The target is a DUF2017 domain-containing protein. Its binding site is mostly helical, with one loop, and mixes hydrophobic patches with charged side chains.

Target sequence: MTSDRITVTISAIEEHHLAMLLDDFIELIGESRNGEDPAVDRLTPNPYPDDPDAAADFAGSTRKDLLDRRLADARRMRAALEEVSAPTAGLTDAEAVRTRDLSITLGDLESWLRTVTALRLVIADRLGITTDQHAMSDRRHDVYDWLGYRLELLIQAADEAESGA

The starting design is a 64-residue minibinder with four helices: MSIREKIFFYFKERGELEDFKEFVEWVLSQLSEEDRDKALAFVRLTNDSDDEADFYIALFSLIL

Predicted starting complex, target first:
């Protein structure tokens, strides 16, 4: 109840893939802070579609700081995960499914929720971009759905922590 | 000053809480229905205040 620690259970293979997605996301946001990317633009909302001057003023006040927050959140989440060097680090099937528990704060959980939600926004945008020319690979749909599942597990963990006082 | 406070004061100085709430609702609308429902569920679990402004601040802090 007054505890601010939340347990997140994750398999070795899930942790590996999440770490790689986070590394890619951090690179994307870092490279796009001064450029244009449609997926990144979805992460910096602008509610003035019919007023270009208000839109520019709002963006000038907010965009850099919003993206800096996205980076800080993603880096906070990445730091909680084990160091990974390559996707093929020689995990056996048994090693890949072995789980561990991560203990994170409620603030960490908020950073994770924002980051996983942002990852899903970027992937959804990429899916829309590729459907005009080629079928999106099943892998990208699988990742999108898997992150949705992980997001649900995070909500369940928060619910159990609030209930389990 | 955090970005959420900066955005809140941007609206407060120019308008009223209703404009901030509209902005938060618009940001929510950019999420899938599934992800929007998850964000709302989390805020309902963790926000102890009956104040509507506190609800929107908590929701904003989660989605941005």
């Amino acid at each position: 109840m007054t505890s601010d620690r939340i347990t997140v259970t994750i398999s070795a293979i899930e942790e590996h893939h999440l770490a790689m997605l986070l590394d890619d996301f951090i690179e994307l946001i870092g490279e796009s802070r001064n450029g244009e990317d449609p997926a990144v633009d979805r992460l910096t909302p602008n509610p003035y579609p019919d007023d270009p001057d208000a839109a520019a003023d709002f963006a000038g006040s907010t965009r850099k700081d919003l993206l800096d927050r996205r980076l800080a959140d993603a880096r906070r989440m990445r730091a909680a995960l084990e160091e990974v060097s390559a996707p093929t680090a020689g995990l056996t099937d048994a090693e890949a499914v072995r789980t561990r528990d991560l203990s994170i704060t409620l603030g960490d959980l908020e950073s994770w929720l924002r980051t996983v939600t942002a990852l899903r926004l970027v992937i959804a945008d990429r899916l829309g971009i590729t459907t005009d020319q080629h079928a999106m690979s099943d892998r990208r749909h699988d990742v999108y759905d898997w992150l949705g599942y992980r997001l649900e597990l995070l909500i369940q963990a928060a619910d159990e922590a609030e209930s389990g006082a | 000053m955090s970005i959420r406070e900066k955005i809140f004061f941007y609206f407060k100085e120019r308008g009223e809480l209703e404009d901030f709430k509209e902005f938060v609702e618009w940001v929510l609308s950019q999420l899938s229905e599934e992800d929007r429902d998850k964000a709302l569920a989390f805020v309902r679990l963790t926000n102890d205040s009956d104040d509507e402004a506190d609800f929107y601040i908590a929701l904003f802090s989660l989605i941005l």

All structures and binding outcomes here are computational estimates, and none has been measured. Each candidate is made from, and compared with, the best design so far, called the parent.

## Candidate 1: V27N

Q: Is the V27N variant predicted to bind more or less avidly than the parent?

A: Less avidly. V27, in binder helix 2, rests against target P45, and a polar asparagine may suit that nonpolar ring poorly. The variant has no reliably modelled position on the target, so its contacts are unknown. The parent stays.

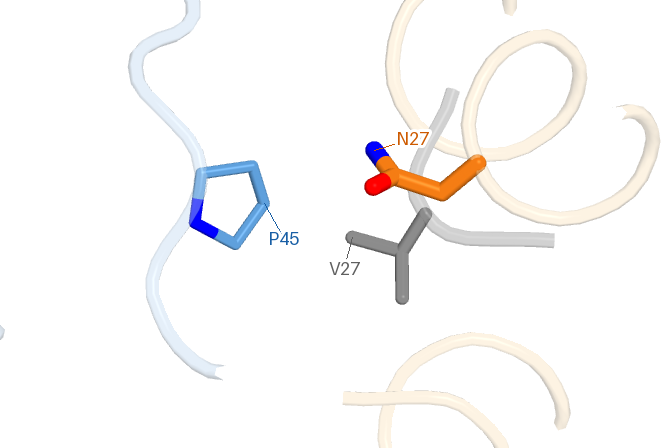
V27N beside target P45, with the old side chain gray, the new one orange and target residues blue. Only one of the repeated predictions is pictured each time, with dashes for its possible hydrogen bonds; the discussion ignores those that don't recur across predictions.

## Candidate 2: R14N and L31M

Q: Would ordering R14N with L31M give me a better binder?

A: No, a worse one is predicted. In the parent, R14 forms a salt bridge with target D57, and loop residue L31 lies against target T117 and L121. Asparagine cannot keep the charge pair, but without a dependable model neither edit can be singled out.

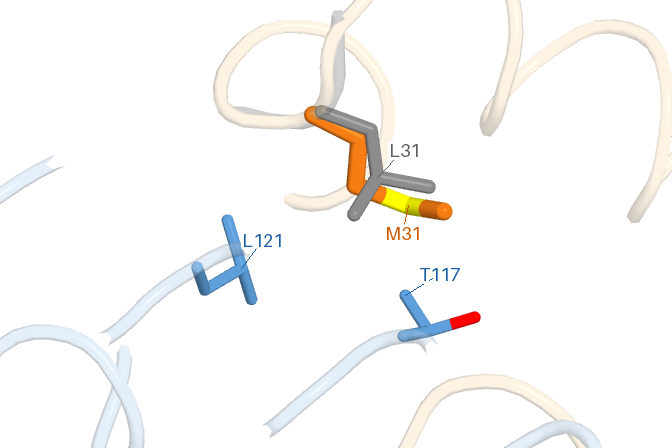
L31M near target T117 and L121.

## Candidate 3: L31A and F42Y

Q: What would you expect L31A and F42Y to do to binding?

A: Probably weaken it greatly. Alanine shortens the binder's reach toward target T117 and L121, while tyrosine adds a hydroxyl where helix 3 meets target L109, E110, L113 and I155. No convincing complex emerges, leaving the cause open.

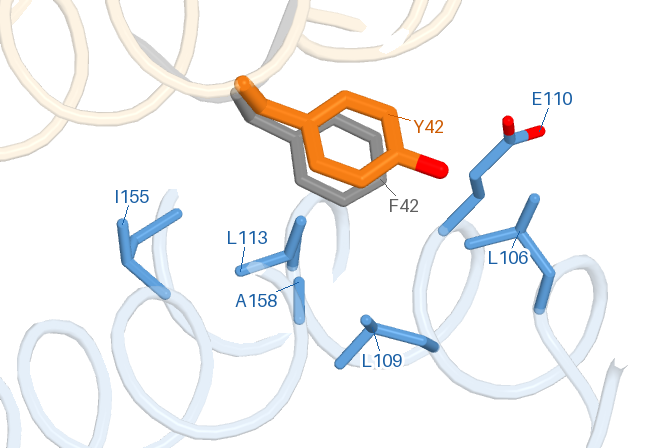
F42Y overlaid on the parent's pose, among target L109, E110, L113 and I155.

## Candidate 4: R4S

Q: Does R4S make predicted binding tighter or looser?

A: Much tighter. R4, in binder helix 1, holds a positive charge close to target R69. Serine hydrogen-bonds to that arginine instead. Trading repulsion for attraction probably explains the gain, even though binder S61 loses its backbone hydrogen bond to target R69. This becomes the parent.

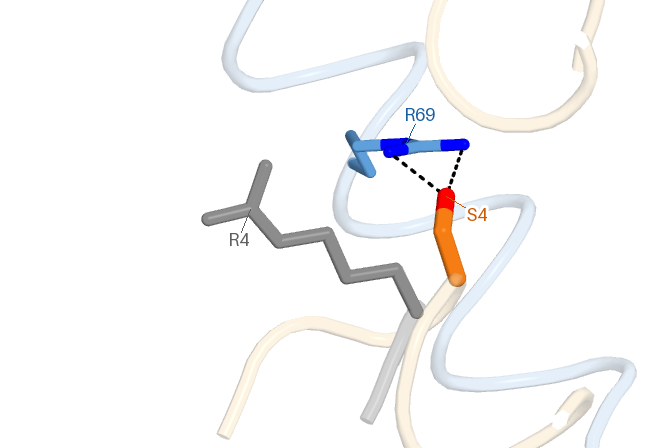
R4S next to target R69.

## Candidate 5: F11L and S61V

Q: Would F11L plus S61V be a better binder to order?

A: No, it is predicted to be far worse. Binder F11 sits against target P47 and F58, whereas leucine only grazes target Y48. Binder I7, R14 and F23 each lose a contact too. In helix 4, V61 keeps the backbone hydrogen bond to target R114, so the missing ring is the likelier cause.

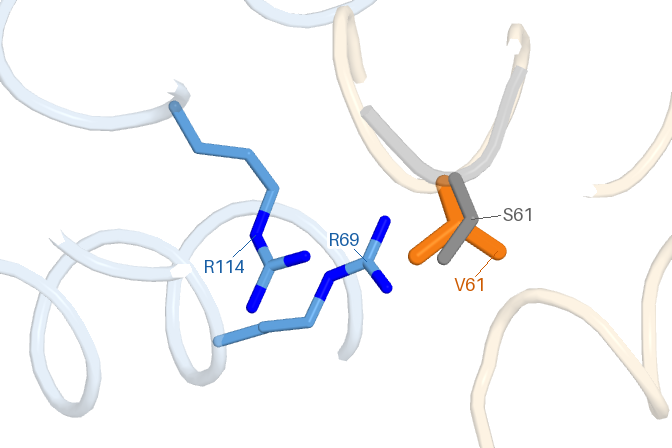
Binder S61V with target R69 and R114.

## Candidate 6: Q30M and D35S

Q: How would you expect Q30M and D35S to affect binding?

A: Probably weaken it sharply. The parent's Q30 makes a backbone hydrogen bond to target R42, and its D35 forms a salt bridge with target R120. Losing that charge pair is a plausible cause, but the edits come together and the variant cannot be placed reliably.

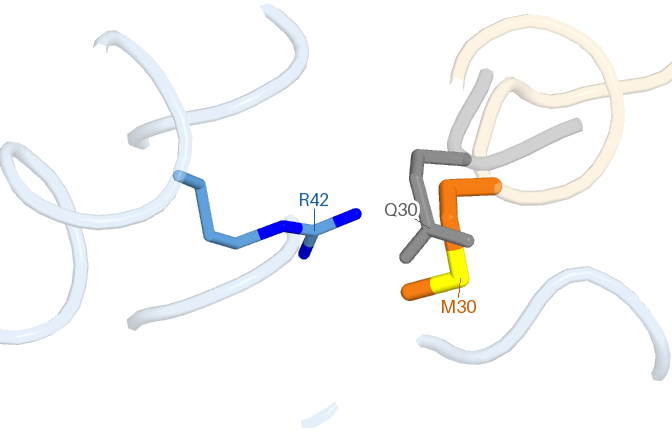
Q30M superimposed on the parent's pose, near target R42.

## Candidate 7: A41R and L64N

Q: With A41R and L64N, is modelled binding more or less avid?

A: More avid. A41, in binder helix 3, has no stable contact, while arginine reaches target I155 and forms a salt bridge with target E152. At the binder's tail, N64 gives up target L66 but retains target P45 and R69. The new charge pair may account for the gain, and both edits carry forward.

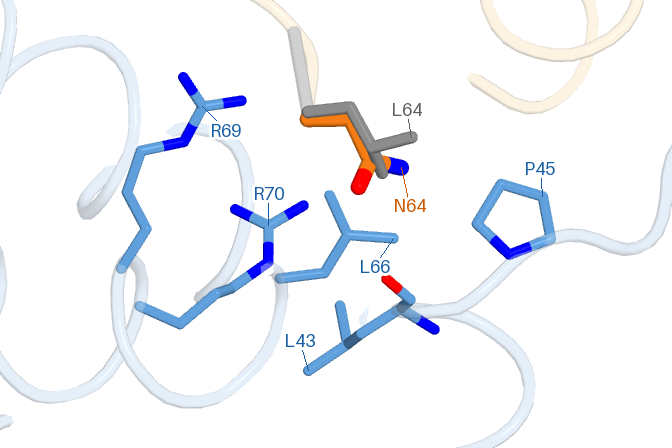
L64N among target P45, L66 and R69.

## Candidate 8: F23N and L45N

Q: Would I get a better binder from F23N with L45N?

A: No, the prediction is far worse. F23, in binder helix 2, spans target P45, P47 and F58, of which asparagine keeps only P47. In helix 3, N45 swaps packing against target A158, D159 and E162 for a hydrogen bond to D159. Both edits remove nonpolar surface, which probably costs more than that bond returns.

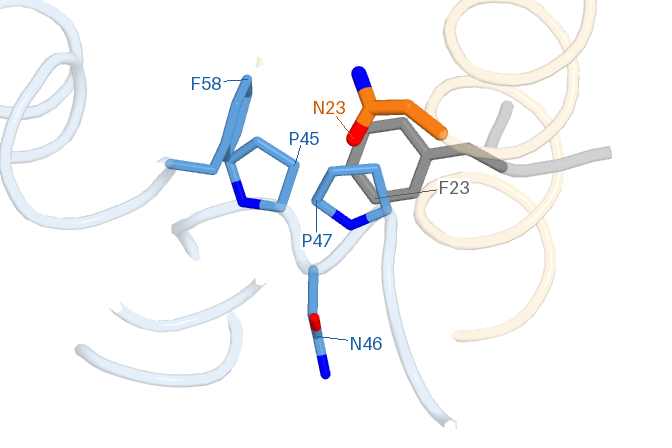
F23N facing target P45, N46, P47 and F58.

## Candidate 9: Q30Y and L31T

Q: What is the expected effect of Q30Y and L31T?

A: Probably weaker binding. Binder Y30 settles against target R42, which glutamine only brushes, but T31 loses leucine's firm contact with target T117. Binder F11 also slips off target F58. These losses seem to outweigh new contacts from binder Y10 and W26.

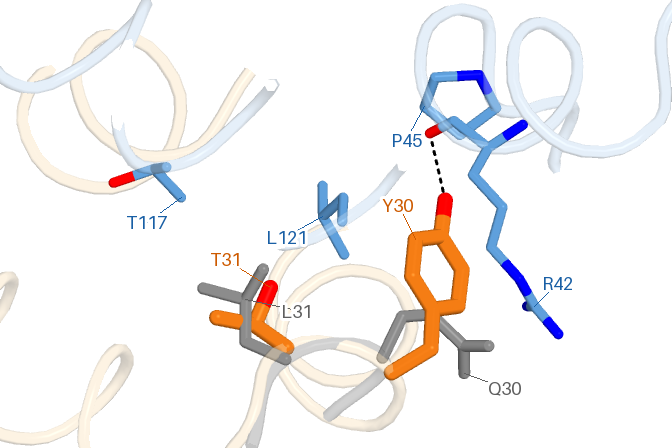
Q30Y and L31T with target R42, P45, T117 and L121.

## Candidate 10: N64S

Q: Is N64S predicted to bind more or less avidly than the parent?

A: About equally. The binder's last residue lets go of target P45 but keeps its backbone hydrogen bond to target R69, suggesting that asparagine's packing adds little. The parent keeps N64.

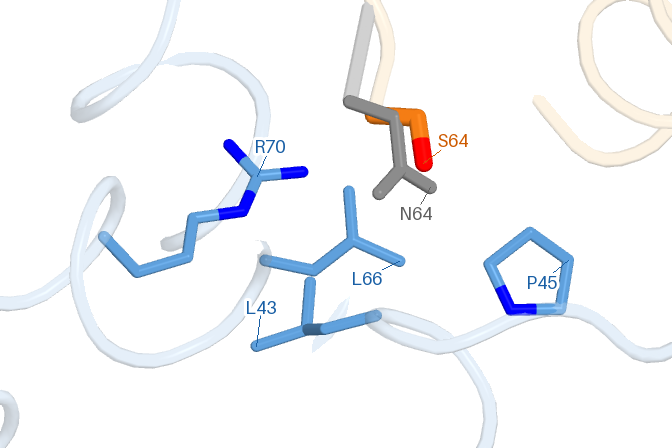
N64S near target L43, P45, L66 and R70.

## Candidate 11: K38V and N64S

Q: Would ordering K38V together with N64S improve on the parent?

A: Yes, a better binder is predicted. In helix 3, V38 stays against target L151 and I155 while giving up lysine's contacts with target G148 and E152. Binder R41 gains a salt bridge to target D159, though binder D37 now sits near the like-charged target E152.

Since N64S alone is neutral, K38V appears responsible, perhaps because a nonpolar side chain suits this patch. Both edits join the parent.

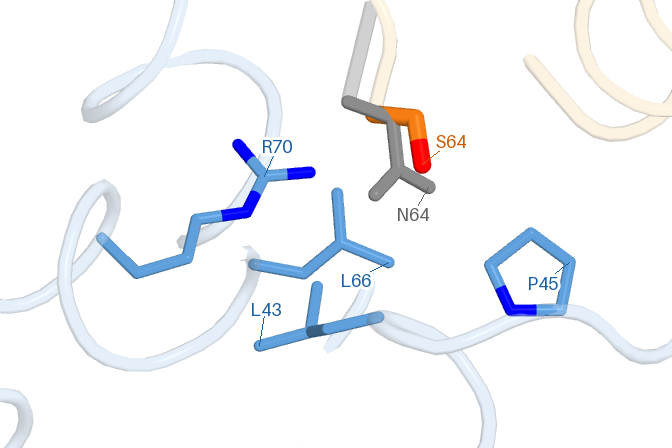
N64S beside target L43, P45, L66 and R70.

## Candidate 12: F60E and I63Q

Q: What should I expect F60E and I63Q to do to binding?

A: Probably weaken it substantially. Both helix 4 positions gain polar contacts: E60 pairs with target R69, and Q63 makes a backbone hydrogen bond to target R70. However, binder S64 loses its bond to target R69, and binder I7 leaves target T62. The new interactions may be disturbing more useful ones.

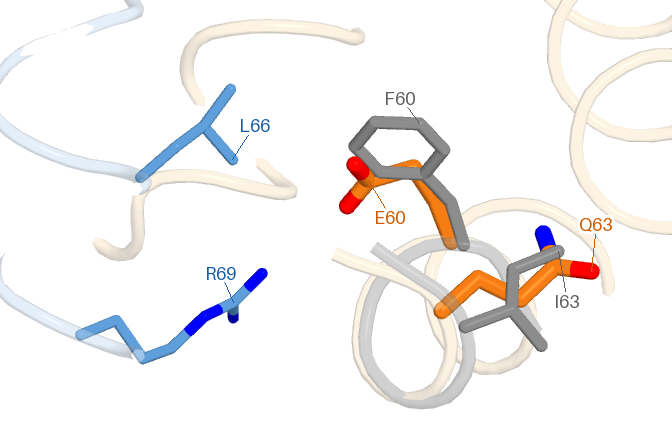
F60E and I63Q with target L66 and R69.

## Candidate 13: I3E and R14Y

Q: Do I3E and R14Y tighten or loosen predicted binding?

A: They loosen it greatly. Binder I3 lies across target T62, D65, L66 and R69, and glutamate keeps only D65 and R69. Farther along helix 1, Y14 loses the salt bridge to target D57 and finds no lasting replacement. Either loss could matter.

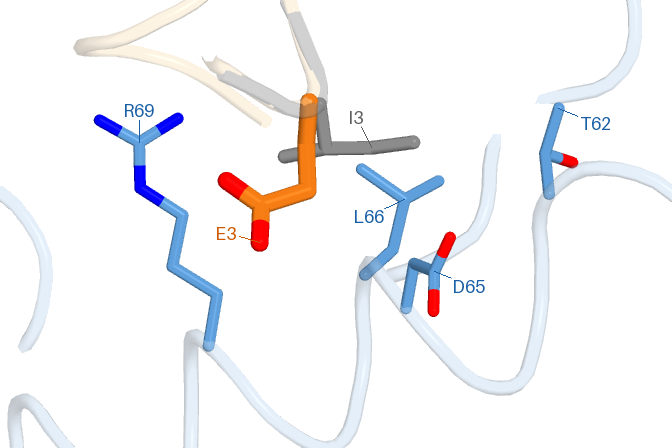
I3E against target T62, D65, L66 and R69.

## Candidate 14: V38M and L62A

Q: Would V38M with L62A give me a better binder?

A: No, a roughly equivalent one is predicted. Binder M38 preserves the nonpolar contacts with target L151 and I155 and also reaches target E152, while A62 largely withdraws from target L113. The effects may be small or may cancel. The parent stays.

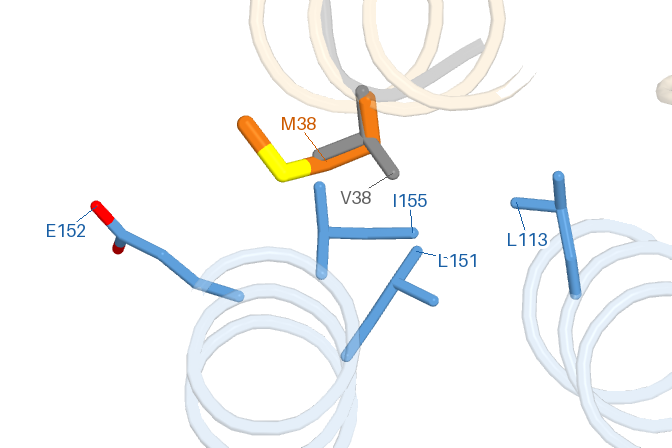
V38M among target L113, L151, E152 and I155.

## Candidate 15: F42Y

Q: What would you expect F42Y alone to do to binding, if anything?

A: Probably nothing, so it is not adopted. The binder's ring still meets target L109, E110, L113 and I155, and adds a hydrogen bond to E110. This casts suspicion on L31A in candidate 3, although the parent there is different.

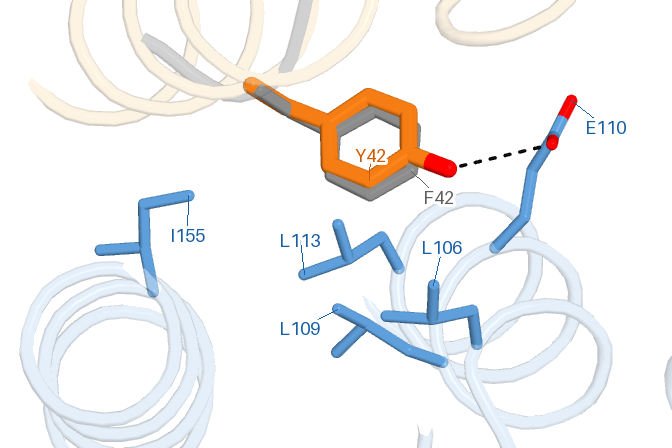
F42Y beside target L109, E110, L113 and I155.

## Candidate 16: S4W and F11M

Q: Is the variant with S4W and F11M modelled to bind more or less avidly?

A: About equally. Binder W4 replaces a hydrogen bond with packing against target R69 and R114, still avoiding the original charge repulsion. Binder M11 keeps target P47 but loses target F58. Other contacts shift in both directions and may balance out. Neither edit is kept.

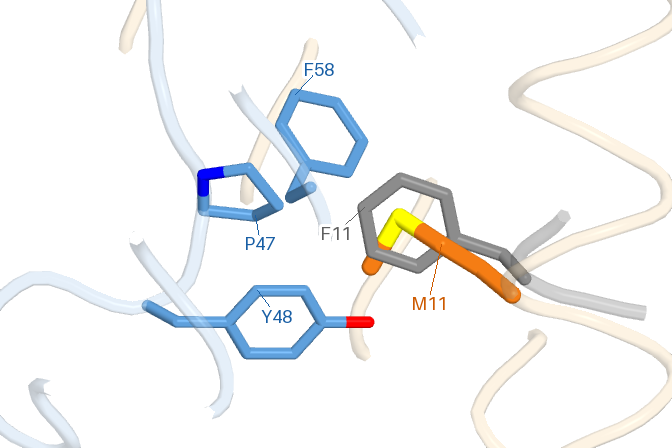
F11M near target P47, Y48 and F58.

## Candidate 17: Y10F and F23D

Q: Would ordering Y10F with F23D get me a better binder?

A: No, the prediction is worse. Without its hydroxyl, binder F10 cannot hydrogen-bond to target D57, and it only skims target Y48 and F58. Binder D23 loses target F58 and puts a charge against target P45 and P47, probably a poor match.

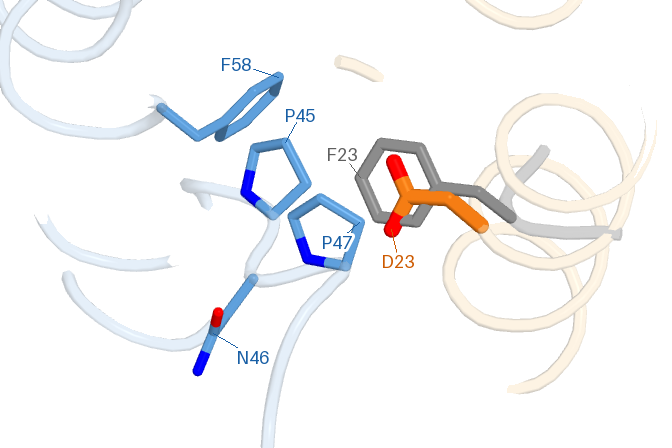
F23D facing target P45, N46, P47 and F58.

## Candidate 18: F11A and F60E

Q: How are F11A and F60E expected to change binding?

A: They probably weaken it severely. Binder A11 is too short to reach target P47 and F58, and nearby Y10 and E16 on the binder lose hydrogen bonds. Binder E60 again pairs with target R69 in a much poorer design, though its own effect is not isolated.

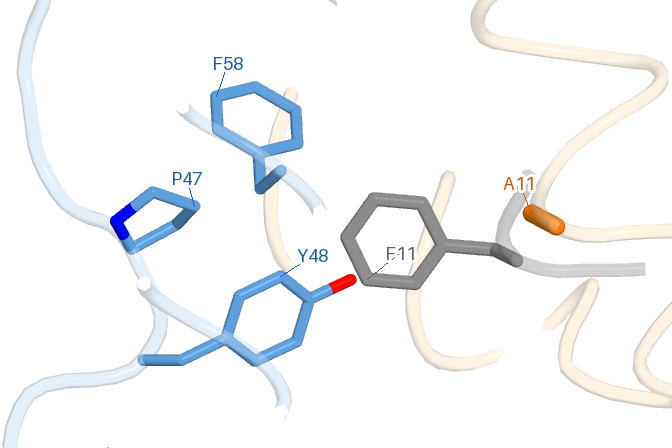
F11A with target P47, Y48 and F58.

## Candidate 19: F23L and S64Y

Q: With F23L and S64Y, is predicted binding more or less avid?

A: Less avid. Binder L23 holds target P45 and P47 but misses target F58, hinting that hydrophobicity alone is insufficient here. Binder Y64 lies along target L43, T44 and P45 at the expense of the backbone hydrogen bond to target R69. Either edit could contribute.

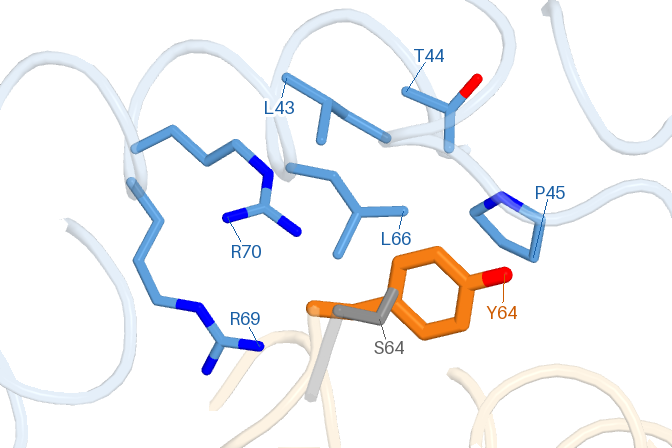
S64Y among target L43, T44, P45 and R69.

## What this target wants

The best design is candidate 11, predicted to bind far better than the start. It carries R4S, K38V, A41R and L64S.

Its sequence: MSISEKIFFYFKERGELEDFKEFVEWVLSQLSEEDRDVALRFVRLTNDSDDEADFYIALFSLIS

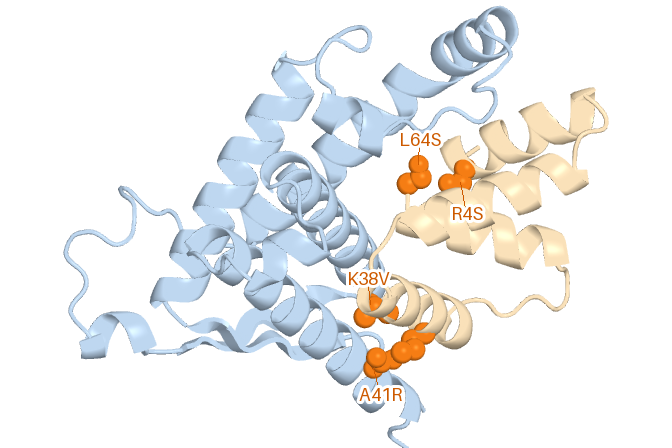
The final complex, with the target pale blue, the binder pale orange and side chains that differ from the start as orange spheres.

The predictions favor aromatic binder residues at 10, 11 and 23, covering target F58 and the loop from P45 to Y48. Every candidate replacing binder F23 fares worse, though always alongside another edit. At binder position 11, methionine is tolerated in one pairing, while the leucine and alanine variants do badly.

Elsewhere, the favored binder keeps hydrophobic side chains at 3, 27, 31 and 45, a nonpolar residue at 38 against target L151 and I155, and phenylalanine or tyrosine at 42. Serine or asparagine serves at 64, each keeping the backbone hydrogen bond to target R69.

Its main charge pairs are binder R14 with target D57, binder D35 with target R120, and binder R41 with target E152 and D159. Binder position 4 does best uncharged, given its closeness to target R69. The predictions argue against placing a positive charge there, putting polar residues on the main hydrophobic patches, or adding a salt bridge at the cost of established contacts.